Designing an antibody Fv against a Flavobacteriia phosphotyrosine protein phosphatase

The starting design is an antibody Fv that sits across helices and adjoining loops of a phosphotyrosine protein phosphatase from Flavobacteriia. All structures and binding effects described here are computed, not measured.

Target: MMSYNYLFICSANKDRSKTAEDYFSTQYPNLNFESAGTNKVICDQLGTNYITLKKIENAYKIFVMENKHRDAIQKTFGYQHYNKIIVLNIKDVYQYGSKDLIDVLEKNVQIDY

Starting design: VH: QVQLQESGPGLVAPSQSLSITCTVSGFSVSEYTVNWVRQPPGKGLEWLGMIRYNGNTNYNSALKSRLSISKDNSKSQVFLKMNSLHTDDTARYYCARGTSISIDYWGQGTTLTVSS VL: DIVLTQSPASLSASVGETVTITCRASGNVGKNMAWYQQKQGKSPQLLVYYVKNLEDGVPSRFSGSGSGTQYSLKINSLQPDDFGSYYCQHSLRFKMTFGGGTKLEIK

Predicted structure:
Amino acid sequence: MMSYNYLFICSANKDRSKTAEDYFSTQYPNLNFESAGTNKVICDQLGTNYITLKKIENAYKIFVMENKHRDAIQKTFGYQHYNKIIVLNIKDVYQYGSKDLIDVLEKNVQIDY
Amino acid sequence: QVQLQESGPGLVAPSQSLSITCTVSGFSVSEYTVNWVRQPPGKGLEWLGMIRYNGNTNYNSALKSRLSISKDNSKSQVFLKMNSLHTDDTARYYCARGTSISIDYWGQGTTLTVSS
Amino acid sequence: DIVLTQSPASLSASVGETVTITCRASGNVGKNMAWYQQKQGKSPQLLVYYVKNLEDGVPSRFSGSGSGTQYSLKINSLQPDDFGSYYCQHSLRFKMTFGGGTKLEIK
Repeated sequence: MMSYNYLFICSANKDRSKTAEDYFSTQYPNLNFESAGTNKVICDQLGTNYITLKKIENAYKIFVMENKHRDAIQKTFGYQHYNKIIVLNIKDVYQYGSKDLIDVLEKNVQIDY
Repeated sequence: QVQLQESGPGLVAPSQSLSITCTVSGFSVSEYTVNWVRQPPGKGLEWLGMIRYNGNTNYNSALKSRLSISKDNSKSQVFLKMNSLHTDDTARYYCARGTSISIDYWGQGTTLTVSS
Repeated sequence: DIVLTQSPASLSASVGETVTITCRASGNVGKNMAWYQQKQGKSPQLLVYYVKNLEDGVPSRFSGSGSGTQYSLKINSLQPDDFGSYYCQHSLRFKMTFGGGTKLEIK
């Protein structure tokens, strides 16, 4: 039985949050990882996942890259999820799958295993 | 610049233990993962294990019972220990820096010969 | 544990040719595939990581591709400096596995 859903959030779900989902899924294959973006226009243009209430509610923890992503979740879905939102403070300067991004994710993301 | 240098005994008898020291410079072992990889003469690469930036270790499942990796952050050193040596353990042993997905800087390696 | 099978085990080619080396995984490894070059008497060097990301300083004539269980390293316009051994490598559960290697020889 799968016990934990983790959700990674950035704006476009292109580089930071998508890298996090893919990386942690391979390193913790018995856990569930998802990702989404907070900017619907950009997500629609790129074909990436926009945040949904279902993803937010199903998450055990929500890792957001920056404060603005937490603010976007709270603006869209209210403040009832604040206790499971963790801000990583990972700037939008990385490409998908870069070594530096993966290194920062490993060091800042705490997985309960 | 990033450098890793292995130092080991060179020749060891069967059933004895191996200790190899990896001394690094140009990066901190509290910030990066260090891997151990060996290569028997004329053969391919075999991953032995890693010690991550936070001290967590992972080992090749086939060798786990004989391996121990540790480090000393203040000395910039990583240590490989291997027990119950066989002649099949004859190889060049590398320490190498990486992340959890790849290994980007390699030491020159040190040769271990296991012979009676 | 995931086993990586490289093919071919050895390959001869001429300067200027394009060659492809393949790596088959016994299970899905996602994007955790890297490629290394090892010249005779030297330490391995990272060429490609995360399937297709070139390590800094690696010529663009090298490229990686693949997904699931099938991966390839392609070398366009082969140069004399490219001969040596090539290894694929994956990472899963914080453990690494190398393929058996492909020896690339110049005709």

Binder residues are marked HC (heavy chain) or LC (light chain) and numbered sequentially along each chain; unmarked residues are the target's. The heavy chain's third loop lies against Tyr23, Lys99 and Ile102, while its first two reach Lys107. The light chain covers Thr26, Gln27 and the stretch from Tyr96 to Lys99.

HC Thr99 rests against Lys99, while LC Lys95 has no steady target contact. Does HC T99I + LC K95L damage the interface?

No, it likely benefits binding, and both replacements are kept. HC Ile99 touches Asp103 as well as Lys99, while LC Leu95 still makes no lasting contact. The larger isoleucine may bury more surface, though its effect is not isolated.

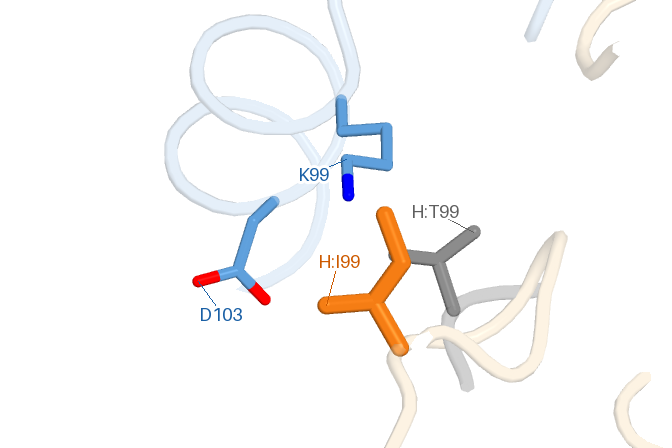
HC T99I beside Lys99 and Asp103, with the old side chain gray, the new one orange and target residues blue. These views use one predicted model apiece and draw its polar contacts as dashes; the discussion ignores those that don't recur across predictions.

HC Ser100 hydrogen-bonds to Tyr23 and Glu106; LC Tyr50 lies against Tyr96, Gly97 and Ile102. Where does HC S100P + LC Y50I belong: stronger binder, weaker binder or no change?

Essentially no change is predicted, and neither replacement is kept. HC Pro100 touches Glu106 without those hydrogen bonds, and LC Ile50 retains Gly97 and Ile102. New contacts elsewhere, including HC Ile99 against Ile102, may offset the losses.

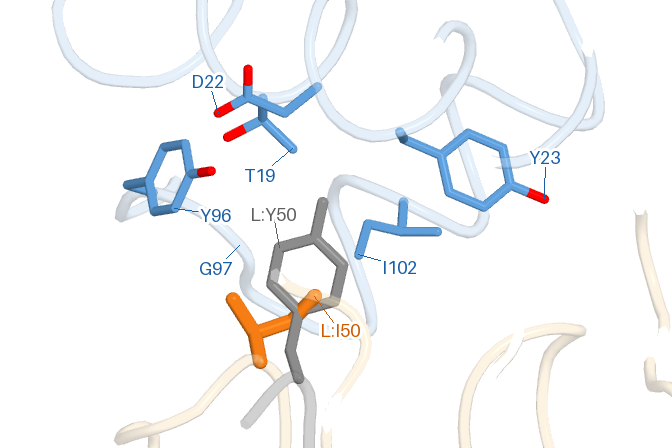
LC Y50I near Tyr96, Gly97 and Ile102.

HC Ser100 bonds to Tyr23 and Glu106, LC Tyr49 covers Ser98 and Lys99, and LC Leu92 meets Thr26. Is HC S100M + LC Y49W + LC L92D an improvement on the best design so far?

No, it is predicted to be a large step backward, with no reliable binding arrangement. Crowding by methionine or tryptophan could contribute, as could placing a charge against Thr26.

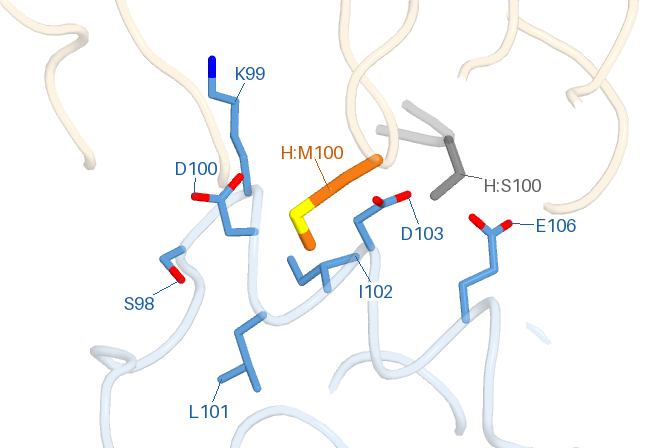
HC S100M laid onto the earlier design's pose, near Lys99, Ile102 and Asp103.

HC Arg52 forms a salt bridge with Glu106, HC Tyr53 leans on Lys107, and LC Leu92 touches Thr26. Does HC R52M + HC Y53N + LC L92F harm the interface?

Yes, binding likely suffers greatly. The mutant cannot be placed confidently, so its contacts are unknown. Methionine's inability to form the salt bridge is one plausible cause.

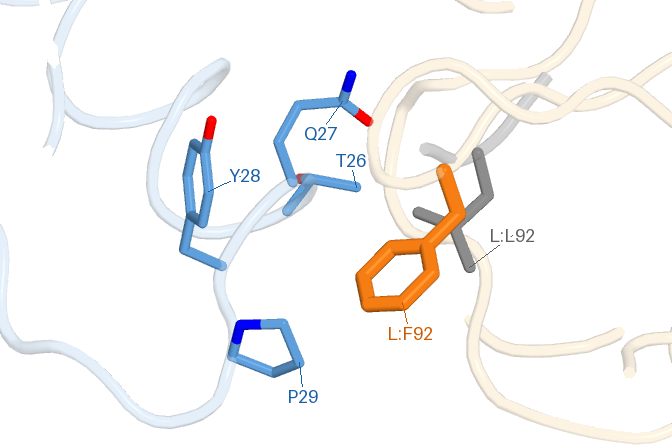
LC L92F near Thr26 and Gln27.

HC Ser100 bonds to Tyr23 and Glu106, while LC Lys31 pairs with Asp22 and hydrogen-bonds to Tyr96. Is HC S100K + LC K31S stronger, weaker or unchanged?

It is predicted to be much weaker, with no dependable pose. Lysine may be too long for HC position 100, and serine too short to preserve the light-chain contacts.

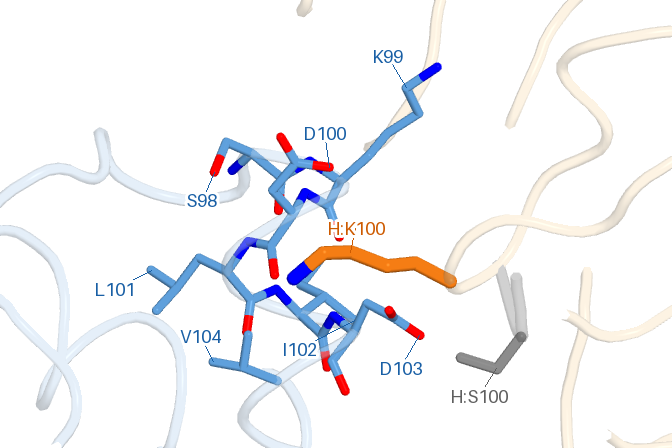
HC S100K laid onto the earlier design's pose, near Lys99, Ile102 and Asp103.

LC Asn32 hydrogen-bonds to Gln27, LC Tyr50 covers Tyr96, Gly97 and Ile102, and LC Phe94 meets Glu106. Does LC N32F + LC Y50S + LC F94G improve the design?

No, the prediction is a step backward. LC Phe32 reaches Asp22, Tyr23, Thr26 and Ile102, but LC Ser50 holds only Gly97, and LC Gly94 merely grazes Gln27. Losing two aromatic rings may cost more than the new one supplies.

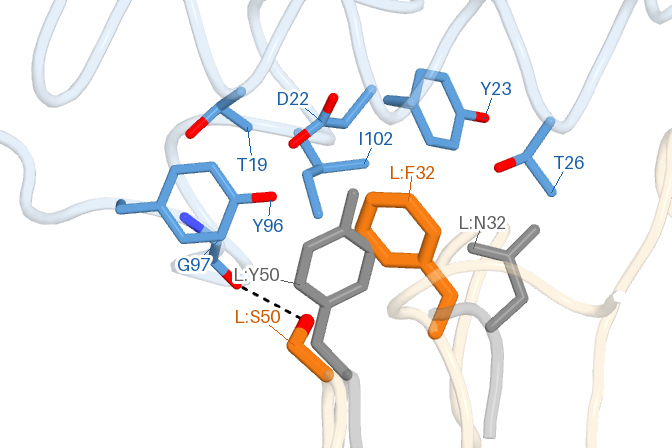
LC Y50S + LC N32F among Tyr23, Thr26, Gly97 and Ile102.

HC Tyr53 touches Lys107, HC Asp104 forms a salt bridge with Lys99, LC Met33 has no steady contact, and LC Leu92 meets Thr26. Does HC Y53W + HC D104E + LC M33L + LC L92V damage the interface?

No, binding likely benefits, and all four replacements carry forward. HC Trp53 stays on Lys107, HC Glu104 touches Lys99 without a salt bridge here, and LC Val92 skims Thr26 and Gln27. Tryptophan's broader ring may suit Lys107, but the contacts do not clearly explain the gain.

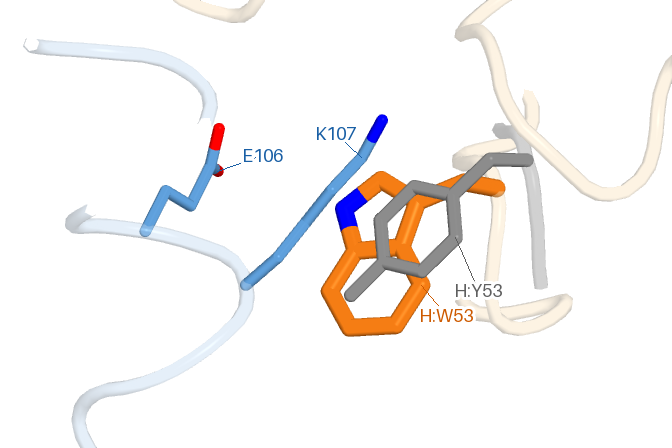
HC Y53W beside Glu106 and Lys107.

HC Ser100 still bonds to Tyr23 and Glu106, LC Gly30 grazes Thr26, and LC Tyr49 and LC Tyr50 line Tyr96 through Lys99. Which bin fits HC S100F + LC G30D + LC Y49F + LC Y50D: stronger, weaker or no change?

A far weaker binder is predicted, and its placement is uncertain. Bulk at HC position 100 is again suspect, as is a carboxylate facing nonpolar Ile102.

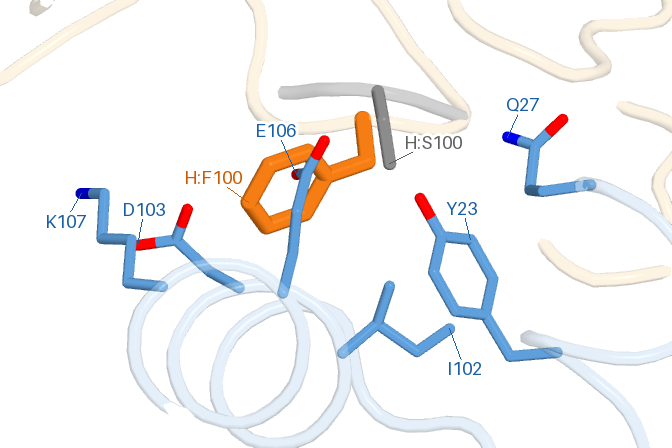
HC S100F laid onto the earlier design's pose, near Tyr23, Ile102 and Glu106.

The backbone of HC Glu31 bonds to Lys107, HC Ser102 brushes Lys99, LC Tyr50 covers Tyr96, Gly97 and Ile102, and LC Ser91 skims Thr26 and Gln27. Is HC E31P + HC S102K + LC Y50F + LC S91N an improvement?

No, a large setback is predicted, with no trustworthy pose. Proline could distort its loop, and the new lysine could repel Lys99.

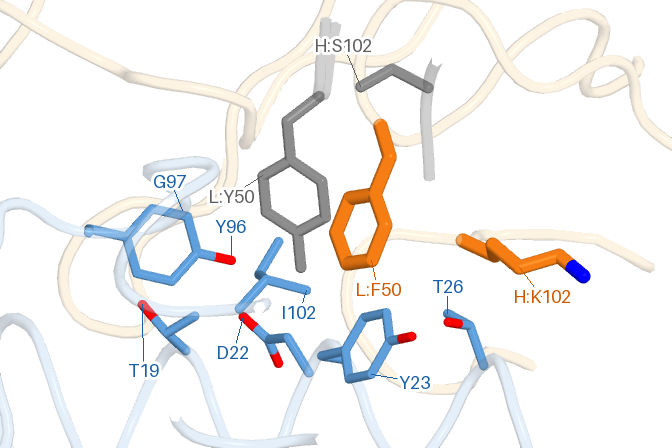
LC Y50F + HC S102K with Tyr23, Tyr96, Gly97 and Ile102.

HC Arg52 pairs with Glu106, HC Ile99 touches Lys99 and Asp103, and HC Glu104 rests on Lys99. Does HC R52N + HC I99E + HC E104W hurt the interface?

Yes, binding likely suffers severely, and no convincing complex emerges. Removing arginine and putting glutamate near Asp103 may spoil the charge match with this acidic patch.

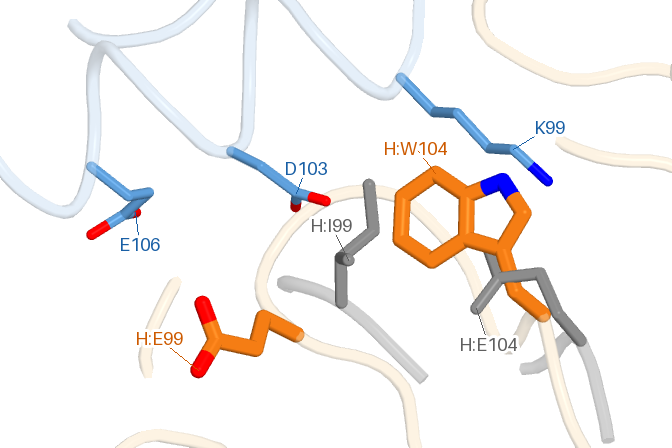
HC I99E + HC E104W near Lys99, Asp103 and Glu106.

HC Ile99 touches Lys99 and Asp103, HC Ile101 meets Tyr23 and Ile102, LC Gly30 brushes Thr26, and LC Tyr50 covers Tyr96, Gly97 and Ile102. Is HC I99L + HC I101Y + LC G30F + LC Y50F stronger, weaker or unchanged?

Predicted binding is far weaker. HC Leu99 keeps the same partners, and each new aromatic residue touches more of the target, yet HC Ser100 loses its bond to Tyr23 and LC Lys31 leaves Tyr96. Added bulk may displace useful interactions.

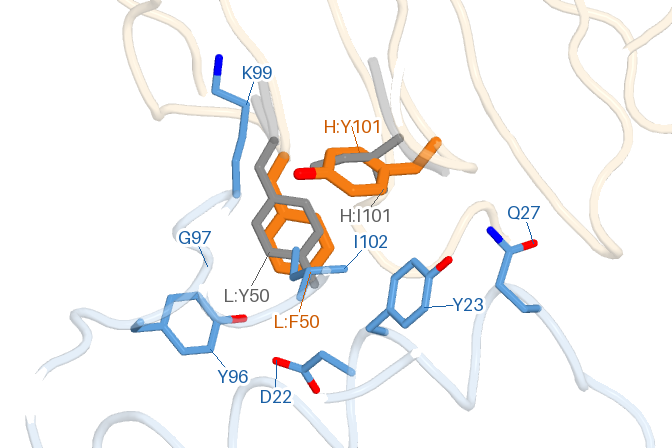
LC Y50F + HC I101Y among Tyr23, Tyr96, Lys99 and Ile102.

HC Glu104 rests on Lys99, LC Val29 grazes Thr26, and LC Arg93 touches Pro29 while its backbone bonds to Gln27. Does HC E104Y + LC V29N + LC R93Y beat the best design so far?

No, it is predicted to fall far behind. Those contacts persist, and LC Tyr93 adds a hydrogen bond to Asn30, so contacts do not explain the result. Losing negative charge near Lys99 is one possibility.

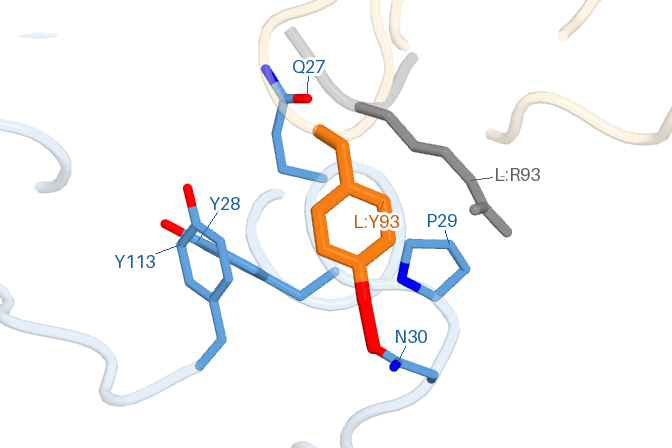
LC R93Y beside Gln27, Pro29 and Asn30.

HC Tyr32 has no steady contact, HC Ser102 brushes Lys99, and LC Ser91 skims Thr26 and Gln27. Does HC Y32K + HC S102A + LC S91G damage the interface?

No, it likely benefits binding, and this mutant becomes the best design so far. HC Lys32 forms a salt bridge with Asp103, despite the like charge of nearby Lys107. HC Ala102 settles against Lys99, and the backbone of LC Gly91 bonds to Gln27. The new charge pair and a closer fit may both help.

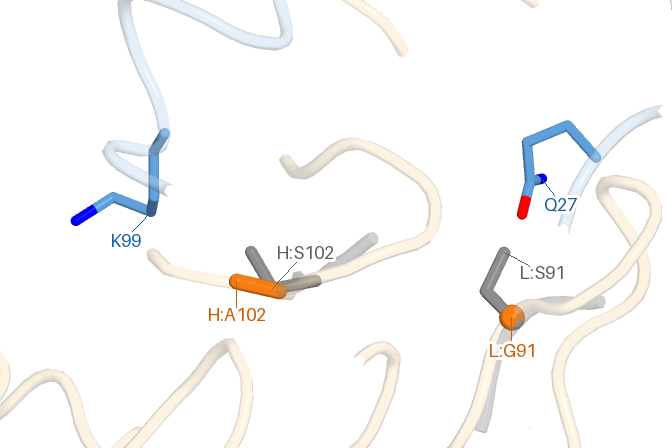
LC S91G + HC S102A with Gln27 and Lys99.

HC Trp53 leans on Lys107, HC Ile101 meets Tyr23, Lys99 and Ile102, and LC Val29 grazes Thr26. LC Tyr50 keeps its packing and now bonds to the Tyr23 backbone. Is HC W53Q + HC I101Y + LC V29L + LC Y50L stronger, weaker or unchanged?

A much weaker binder is expected. HC Gln53 only brushes Asp103 and Glu106, HC Tyr101 retains just Tyr23, and neither leucine holds a steady contact. Lost packing around Ile102 and Lys107 probably contributes.

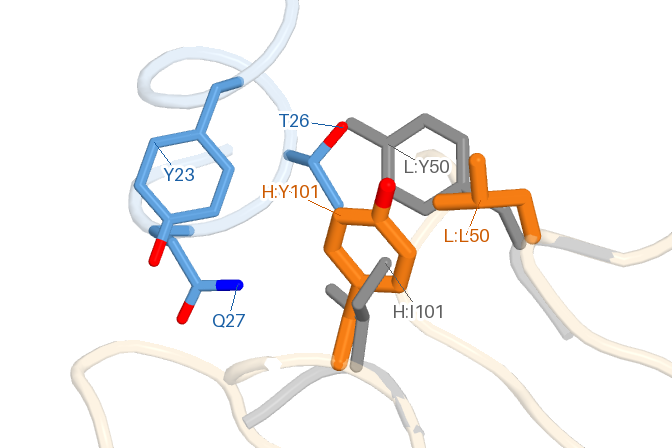
HC I101Y + LC Y50L with Tyr23, Thr26 and Gln27, the old binder laid onto the new pose.

LC Tyr49 covers Ser98 and Lys99, LC Asn53 bonds to the Gly97 backbone, and LC Arg93 touches Pro29 and shares a backbone hydrogen bond with Thr26. Is LC Y49L + LC N53G + LC R93N an improvement?

No, a large step backward is predicted, and the pose is unresolved. The shorter side chains may leave both target loops poorly supported.

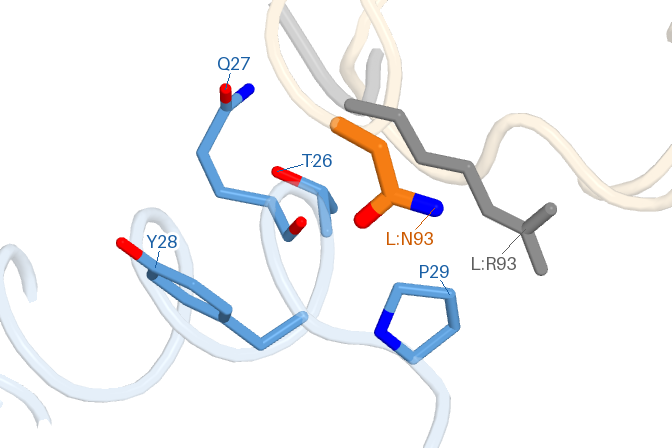
LC R93N near Thr26, Gln27 and Pro29.

LC Tyr50 engages Tyr23, Tyr96, Gly97 and Ile102, while LC Gly91 bonds to Gln27. Does LC Y50L + LC G91F harm the interface?

Yes, binding likely suffers greatly. LC Leu50 touches only Gly97, while LC Phe91 keeps the backbone bond and presses against Gln27. Lost packing on Ile102, which the tolerated LC Ile50 retained, may matter, as may the phenylalanine's bulk.

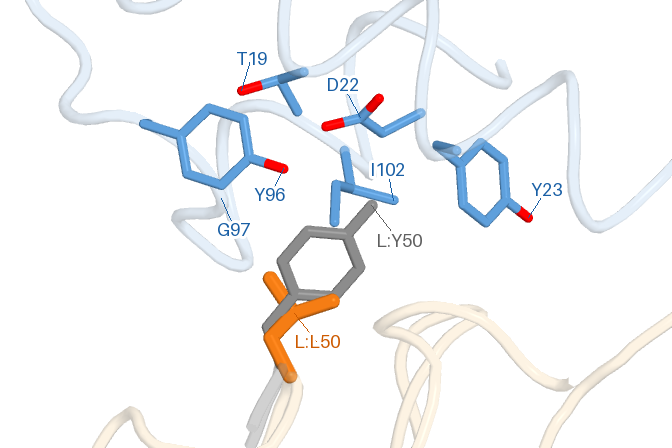
LC Y50L near Tyr23, Tyr96, Gly97 and Ile102.

The best design overall carries HC Y32K + HC Y53W + HC T99I + HC S102A + HC D104E + LC M33L + LC S91G + LC L92V + LC K95L. It is predicted to be far better than the start, with a confidently modelled interface.

Final design: VH: QVQLQESGPGLVAPSQSLSITCTVSGFSVSEKTVNWVRQPPGKGLEWLGMIRWNGNTNYNSALKSRLSISKDNSKSQVFLKMNSLHTDDTARYYCARGISIAIEYWGQGTTLTVSS VL: DIVLTQSPASLSASVGETVTITCRASGNVGKNLAWYQQKQGKSPQLLVYYVKNLEDGVPSRFSGSGSGTQYSLKINSLQPDDFGSYYCQHGVRFLMTFGGGTKLEIK

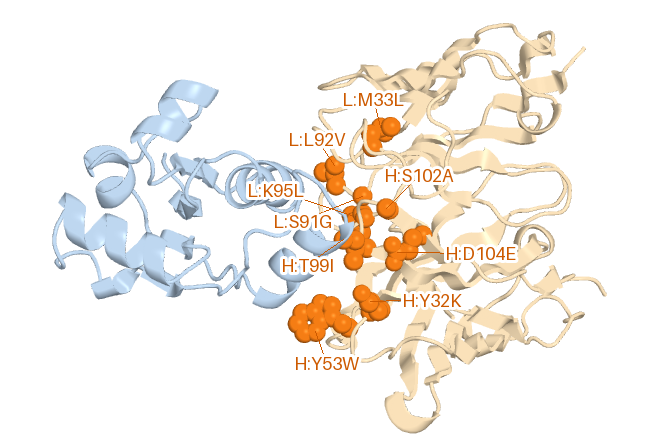
The final complex, with the target pale blue, the binder pale orange and side chains that differ from the start as orange spheres.

Because every mutant combines replacements, preferences at single positions are inferences. The predictions favor a nonpolar center, with HC Ile99, HC Ile101 and LC Tyr50 around Ile102, flanked by aromatic rings: LC Tyr49 on Ser98 and Lys99, and HC Trp53 on Lys107. They also favor complementary charges, with HC Lys32 facing Asp103, HC Arg52 facing Glu106, and HC Glu104 and LC Glu55 facing Lys99. Hydrogen bonds from LC Asn32 to Gln27 and from LC Asn53 to Gly97 add polar anchors.

Small residues are favored at HC positions 100 and 102 and LC position 91. The predictions argue against bulk there, tyrosine at HC position 101, removing the charged partners of Glu106 and Lys99, and giving up packing on Ile102.